The binder covers a largely hydrophobic surface on an antibiotic biosynthesis monooxygenase from the Terrabacteria group, where a helical stretch rich in methionine and phenylalanine lies beside a strand.

Target sequence: MIKLKEREAPVIAVVAKIKAKKGEEGKVEKALRGVIPKVREEEGTLAYNLHRSQNDKCLFMVYEKYSDMNAFMAHGSTPYLKEMFDVILPLLDGSLEIEMYDELV

Starting minibinder, 63 residues: MSEEEREIQRRALEIAERLAREARERGKSPREAVEELKRMWKRDGDHRVYFEAFRKLYELLQQ

Co-folded model of the target and the binder:
Amino acid sequence: MIKLKEREAPVIAVVAKIKAKKGEEGKVEKALRGVIPKVREEEGTLAYNLHRSQNDKCLFMVYEKYSDMNAFMAHGSTPYLKEMFDVILPLLDGSLEIEMYDELV
Amino acid sequence: MSEEEREIQRRALEIAERLAREARERGKSPREAVEELKRMWKRDGDHRVYFEAFRKLYELLQQ
């Protein structure tokens, strides 16, 4: 009976693409790996997986899932995410790209 | 805190306060507020400012 309100907020999938400057990919990967255990302990974070492009060793992708938008924003507000972001920003080649999706199934 | 960091924080707060105020005044959801932030981010491209704005927006929406 109360479950109908929970269904009104779909699970959110996030694809974050992170391109390291040539030669910095090891440092970027290390920083990205470093937050994973803490992120996976977040109540509203349902998935957090790091990937490297098969065609570009400097390109990483993080696949993320959150129970709702508030959970995603809470994740972004943690001190360890800020610390990781501060480390990787000067090491990036170009933009950090984020795309968000409602989970359908 | 450096002068550059102070400026990042000031710009971020200005953006976040505007978005939070608009959301409250127009009944926008957190999703709608974040989508507007993402559009501004895409136009400006300054990751430092917009990441901080995102963090501040969360805090303001908790009020």

Binder helix 2 meets target Met69, Met73 and Met100, while helix 3 runs along the target's helical stretch and reaches its Leu96. Nothing here has been assayed: all structures and effects on binding are a model's predictions. Each trial mutates the best binder so far, called the reference, and is compared with it.

## Trial 1: positions 31, 54 and 55

Introduced into the binder, Arg31Glu + Phe54Tyr + Arg55Gln severely compromises predicted affinity. In the reference, Arg31 forms a salt bridge with target Asp102, Phe54 rests on target Phe72, Met73 and Gly76, and Arg55 hydrogen-bonds to the target backbone at Gly76, Ser77 and Thr78. The variant cannot be placed reliably, so its contacts are unknown.

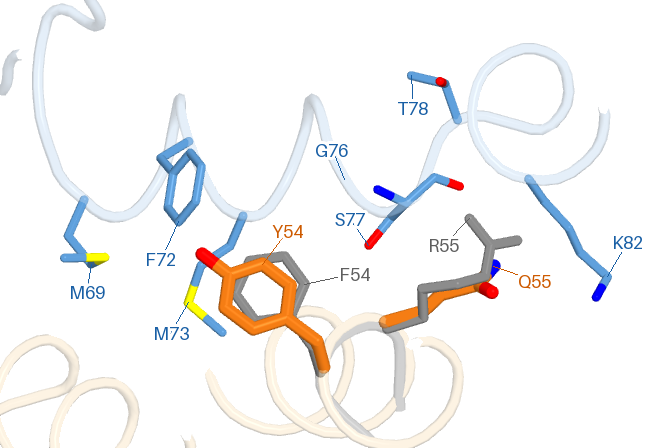
Arg55Gln and Phe54Tyr overlaid on the reference pose near target Phe72, Gly76 and Ser77, with old side chains gray, new ones orange and target residues blue. In every panel, a dashed line is a polar contact in that particular model; some don't hold up in repeat predictions, and the text doesn't count them.

## Trial 2: positions 31 and 51

After Arg31Tyr + Phe51Ile, the binder is predicted to hold the target more loosely. Binder Phe51 normally lies against target Leu81, Lys82 and Phe85. Isoleucine may fill that space less well, but the new pose is too uncertain to tell.

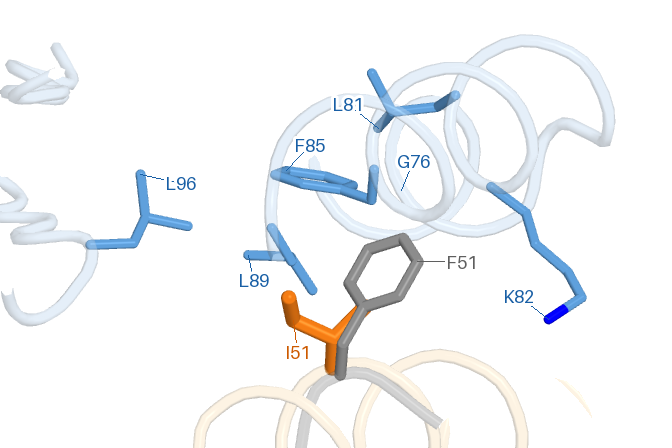
Phe51Ile beside target Leu81, Lys82 and Phe85.

## Trial 3: positions 31, 51 and 55

Modelling Arg31Lys + Phe51Tyr + Arg55Leu suggests poorer binding. Leucine cannot reproduce binder Arg55's hydrogen bonds, and tyrosine brings a hydroxyl to a mostly nonpolar patch. Either could matter, although no dependable pose emerges.

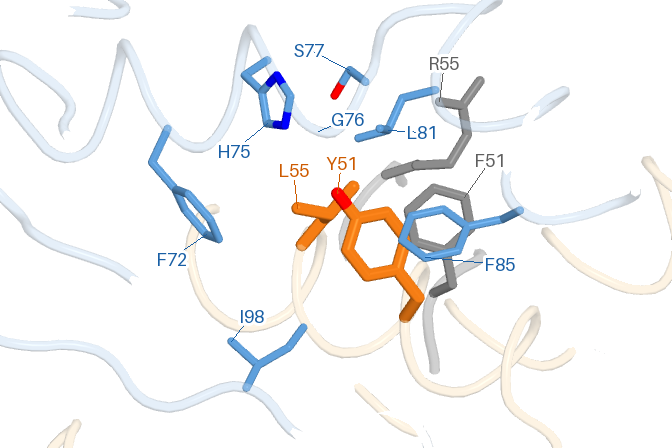
Phe51Tyr and Arg55Leu near target Gly76, Ser77 and Phe85.

## Trial 4: positions 51 and 54

Following Phe51Tyr + Phe54Trp, the modelled complex is far less stable. Both binder phenylalanines already sit against the target's helical stretch, so larger rings may crowd it. The variant's placement is again unresolved.

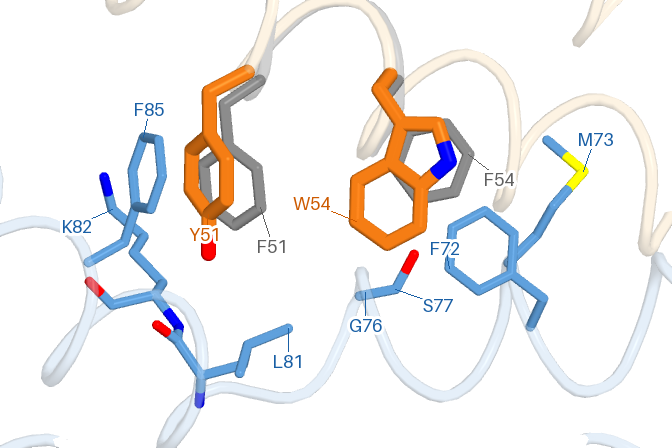
Phe51Tyr and Phe54Trp overlaid on the reference pose, with target Phe72, Met73 and Phe85.

## Trial 5: positions 35 and 47

Glu35Lys + His47Asn is expected to be highly beneficial for binding, and both mutations are carried forward. Like histidine, binder Asn47 touches target Leu89 and Ser95 and hydrogen-bonds to the Leu96 backbone, but it also bonds to the backbone of target Gly94. Its compact amide, both donor and acceptor, plausibly suits this loop. Neither residue at binder position 35 makes a lasting contact here, though the mutations are not tested separately.

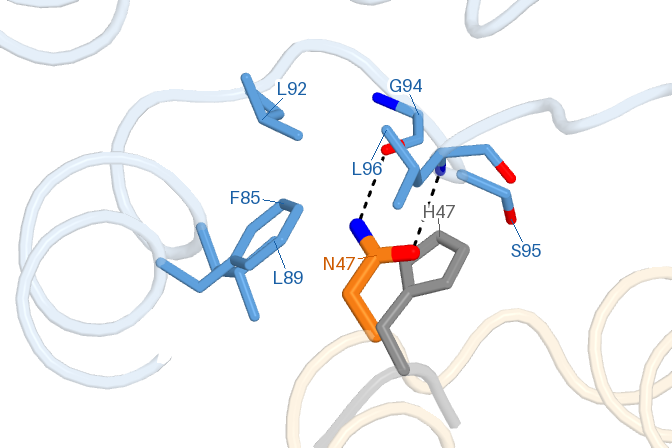
His47Asn with target Leu89, Gly94, Ser95 and Leu96.

## Trial 6: positions 9, 30 and 47

Introducing Gln9Asp + Pro30Phe + Asn47Trp gives a much lower predicted affinity. Binder Trp47 leans on target Phe85 and Leu96 without the asparagine's hydrogen bonds, and the binder shifts. Those lost bonds are a likely cause, although binder positions 9 and 30, with little or no target contact, could act through the fold.

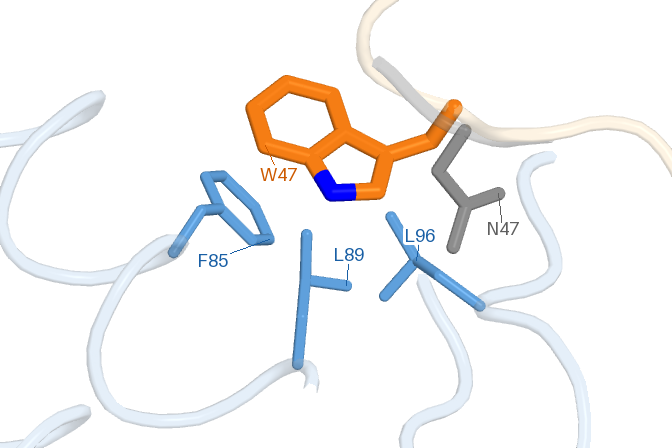
Asn47Trp near target Phe85, Leu89 and Leu96, with the old binder overlaid on the new pose.

## Trial 7: position 34

After Val34Ala, the binder's computed hold on the target is far looser. Valine sits against target Met73, whereas alanine only grazes target Met69. Binder Lys38 also trades contact with target Ile98 for a salt bridge to Glu99. This lone mutation suggests that valine's modest hydrophobic bulk is important here.

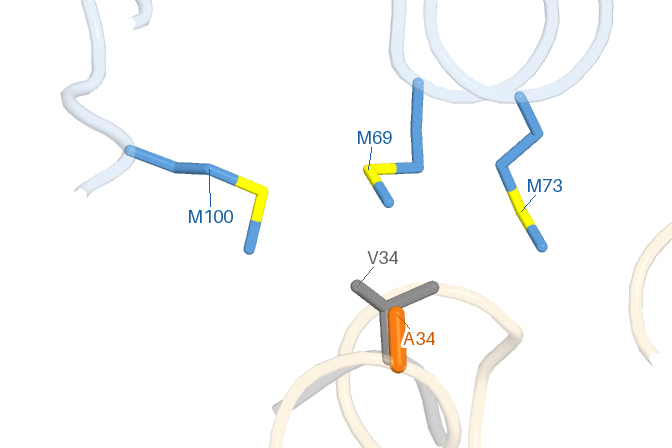
Val34Ala among target Met69, Met73 and Met100.

## Trial 8: positions 31, 38 and 62

Modelling Arg31Met + Lys38Phe + Gln62Met suggests better binding, and this variant becomes the reference. Binder Met31 gives up the salt bridge to target Asp102 but nestles against Ile12, Met69 and Met100. Binder Phe38 loses lysine's hydrogen bond to the target Ile98 backbone, still contacts Ile98 and Met100, and reaches Phe72. Binder Met62 settles on target Asn70, which glutamine only brushed. Broader nonpolar burial probably explains the joint gain.

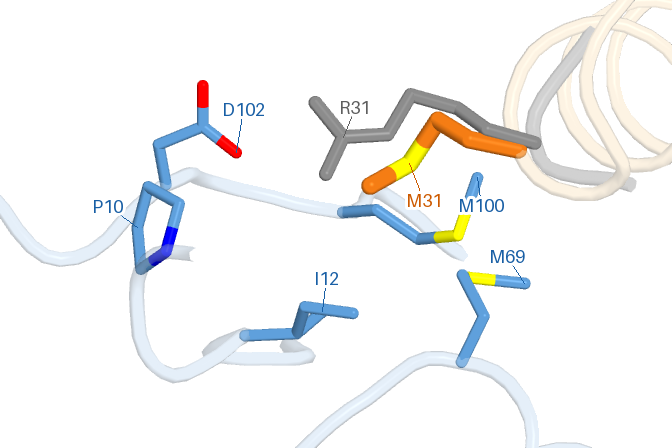
Arg31Met with target Ile12, Met69, Met100 and Asp102.

## Trial 9: position 42

Following Lys42Arg, the complex is predicted to be about equally stable, so the reference stands. Lysine skims target Ser95 and arginine skims target Ile98. Keeping the charge at such a lightly engaged position apparently changes little.

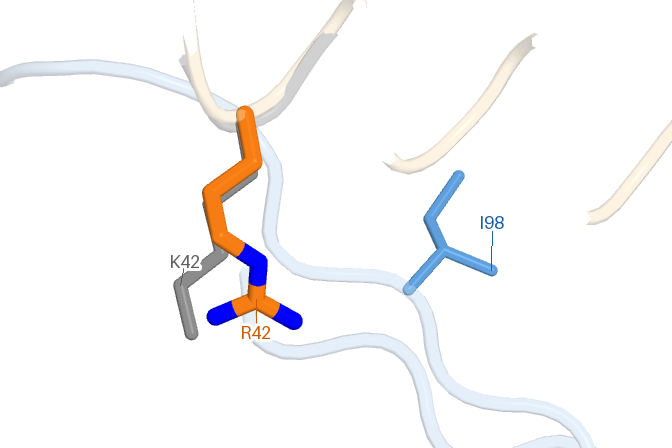
Lys42Arg beside target Ile98.

## Trial 10: positions 31 and 54

Met31Arg + Phe54Leu is expected to be detrimental to binding. Binder Arg31 recovers its salt bridge to target Asp102, but Leu54 touches only target Met73, losing the ring's contacts with Phe72 and Gly76. Binder Leu57 also leaves target Met73. The restored charge pair seems unable to offset the thinner packing.

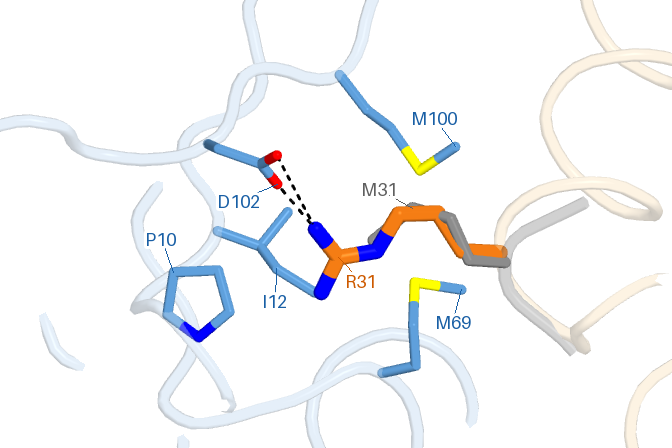
Met31Arg with target Ile12, Met69 and Asp102.

## Trial 11: positions 38, 55 and 57

Placed in the binder, Phe38Arg + Arg55Ile + Leu57Val sharply reduces computed affinity. Binder Arg38 scarcely reaches target Ile98, in the hydrophobic patch that phenylalanine covered. Binder Ile55 contacts target Phe72 and Gly76 but cannot supply arginine's hydrogen bonds, and Val57 falls away from target Met73. The whole pose moves, making the individual effects hard to separate.

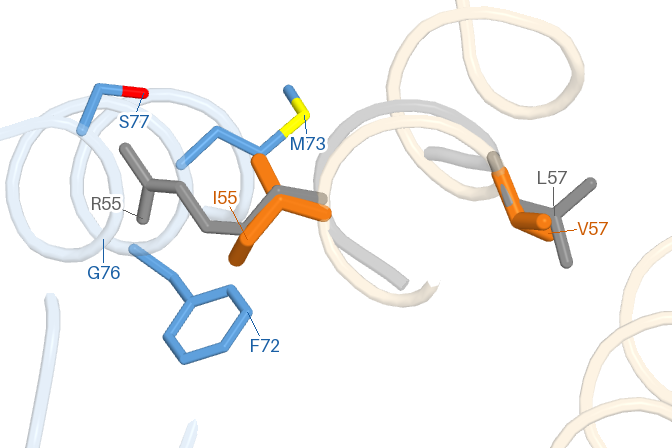
Arg55Ile and Leu57Val near target Phe72, Met73 and Gly76, with the old binder overlaid on the new pose.

## Trial 12: position 58

After Tyr58Ile, the binder is predicted to grip the target more tightly, and the mutation is kept. Isoleucine retains target Met73 and Ser77 and exchanges Ala74 for Gly76. Glycine leaves the helix backbone exposed, and a compact branched side chain may fit there better than a long ring. Other contacts adjust too: binder Pro30 gains target Met73 and binder Phe51 gains target Leu89, while binder Val34 loses target Met73 and Met100.

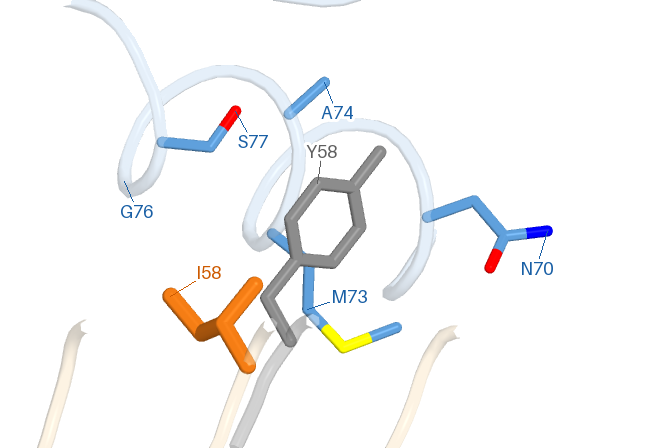
Tyr58Ile with target Met73, Ala74, Gly76 and Ser77.

## Trial 13: positions 41, 51 and 55

The prediction for Trp41Phe + Phe51Ile + Arg55Tyr points to much poorer binding. Binder Phe41 keeps target Leu96 but loses Ile98, and binder Ile51 exchanges target Lys82 for Leu96. Binder Tyr55 hydrogen-bonds to the target backbone at Leu81 and Lys82 instead of Gly76 through Thr78. These new interactions appear not to replace the old ones.

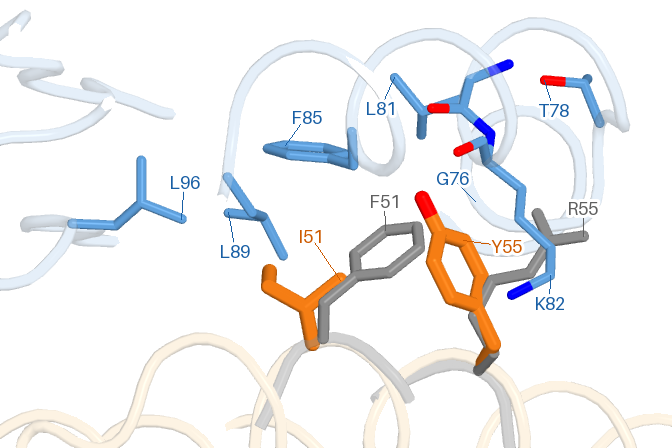
Arg55Tyr and Phe51Ile near target Leu81, Lys82 and Phe85.

## Trial 14: positions 52 and 55

Following Glu52Ser + Arg55Lys, the computed complex is much less stable. Serine removes the salt bridge to target Lys82, along with a possible repulsion from target Asp86. Binder Lys55 still bonds to the target backbone at Gly76 and Ser77, but loses the Thr78 bond and the packing against Ser77 and Lys82. Positive charge alone may not substitute for arginine's broad guanidinium group, though the missing salt bridge could also be responsible.

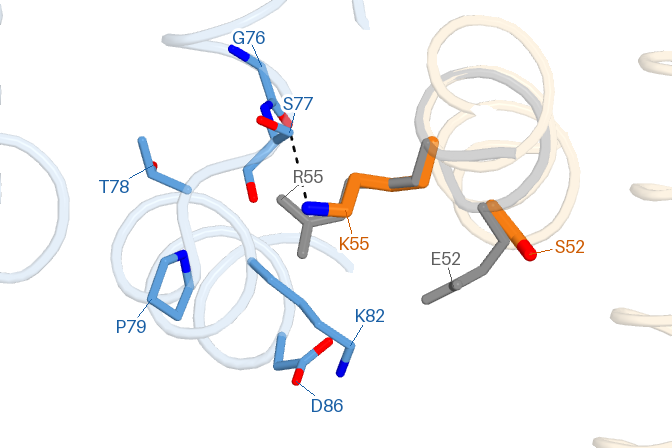
Arg55Lys and Glu52Ser with target Gly76, Ser77, Thr78 and Lys82.

## Trial 15: position 31

Met31Glu is predicted to be roughly neutral for binding, and the reference keeps methionine. Glutamate retains target Met69, swaps Ile12 for Met100, and sits near the like-charged Asp102. This tolerance hints that the companion mutations mattered more in earlier trials involving binder position 31.

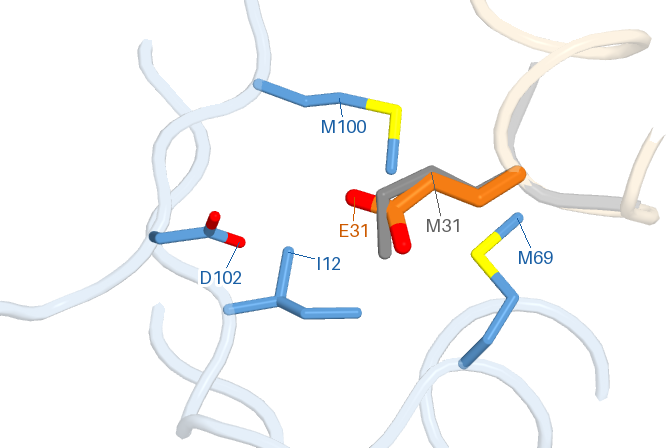
Met31Glu with target Ile12, Met69, Met100 and Asp102.

## Trial 16: positions 42, 51 and 61

Introduced together, Lys42Ser + Phe51Leu + Leu61Ile lowers predicted affinity. Binder positions 42 and 61 keep their respective contacts with target Glu97 and Met73. Binder Leu51 holds target Phe85 and Leu89 but loses Lys82, and binder Pro30 leaves target Met73. The missing ring is a plausible, unproven cause.

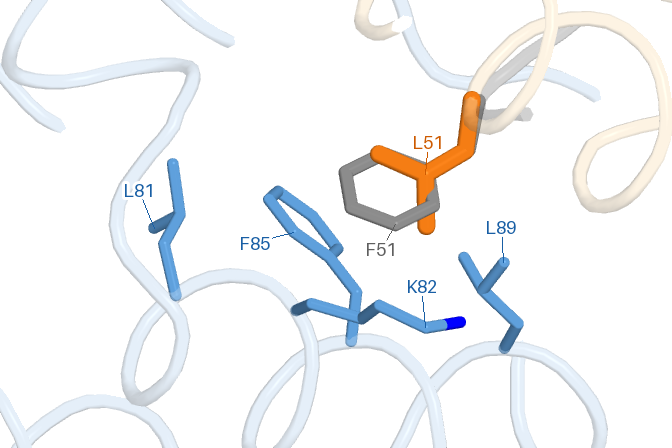
Phe51Leu beside target Lys82, Phe85 and Leu89.

## What the target wants

The best design comes from trial 12 and carries Arg31Met + Glu35Lys + Lys38Phe + His47Asn + Tyr58Ile + Gln62Met. It is predicted to bind far better than the starting design, with a confidently modelled interface.

Final sequence: MSEEEREIQRRALEIAERLAREARERGKSPMEAVKELFRMWKRDGDNRVYFEAFRKLIELLMQ

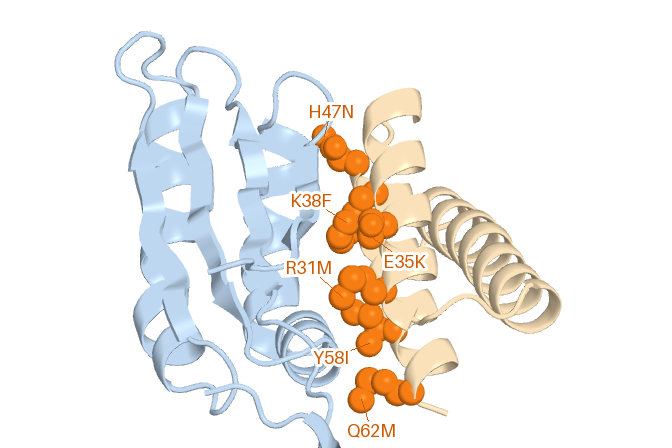
The final complex, with the target pale blue, the binder pale orange and side chains changed from the start as orange spheres.

The predictions favor a closely fitted hydrophobic face on the binder. Single mutations support Val34 by the target's methionines and Ile58 over target Gly76. Combined mutations suggest Phe38 and Trp41 against target Ile98, Phe51 against target Lys82, Phe85 and Leu89, and Phe54 against target Phe72.

They also favor polar side chains that engage the target's backbone: binder Asn47 at Gly94 and Leu96, and binder Arg55 at Gly76 through Thr78, with Glu52 nearby pairing with target Lys82. Binder positions 31 and 42 allow some variation, and a salt bridge to target Asp102 appears dispensable. The changes to avoid in the binder are shrinking Val34 and replacing Phe51, Phe54 or Arg55, where every variant tried is predicted to bind worse, although the latter three are only ever changed alongside other residues.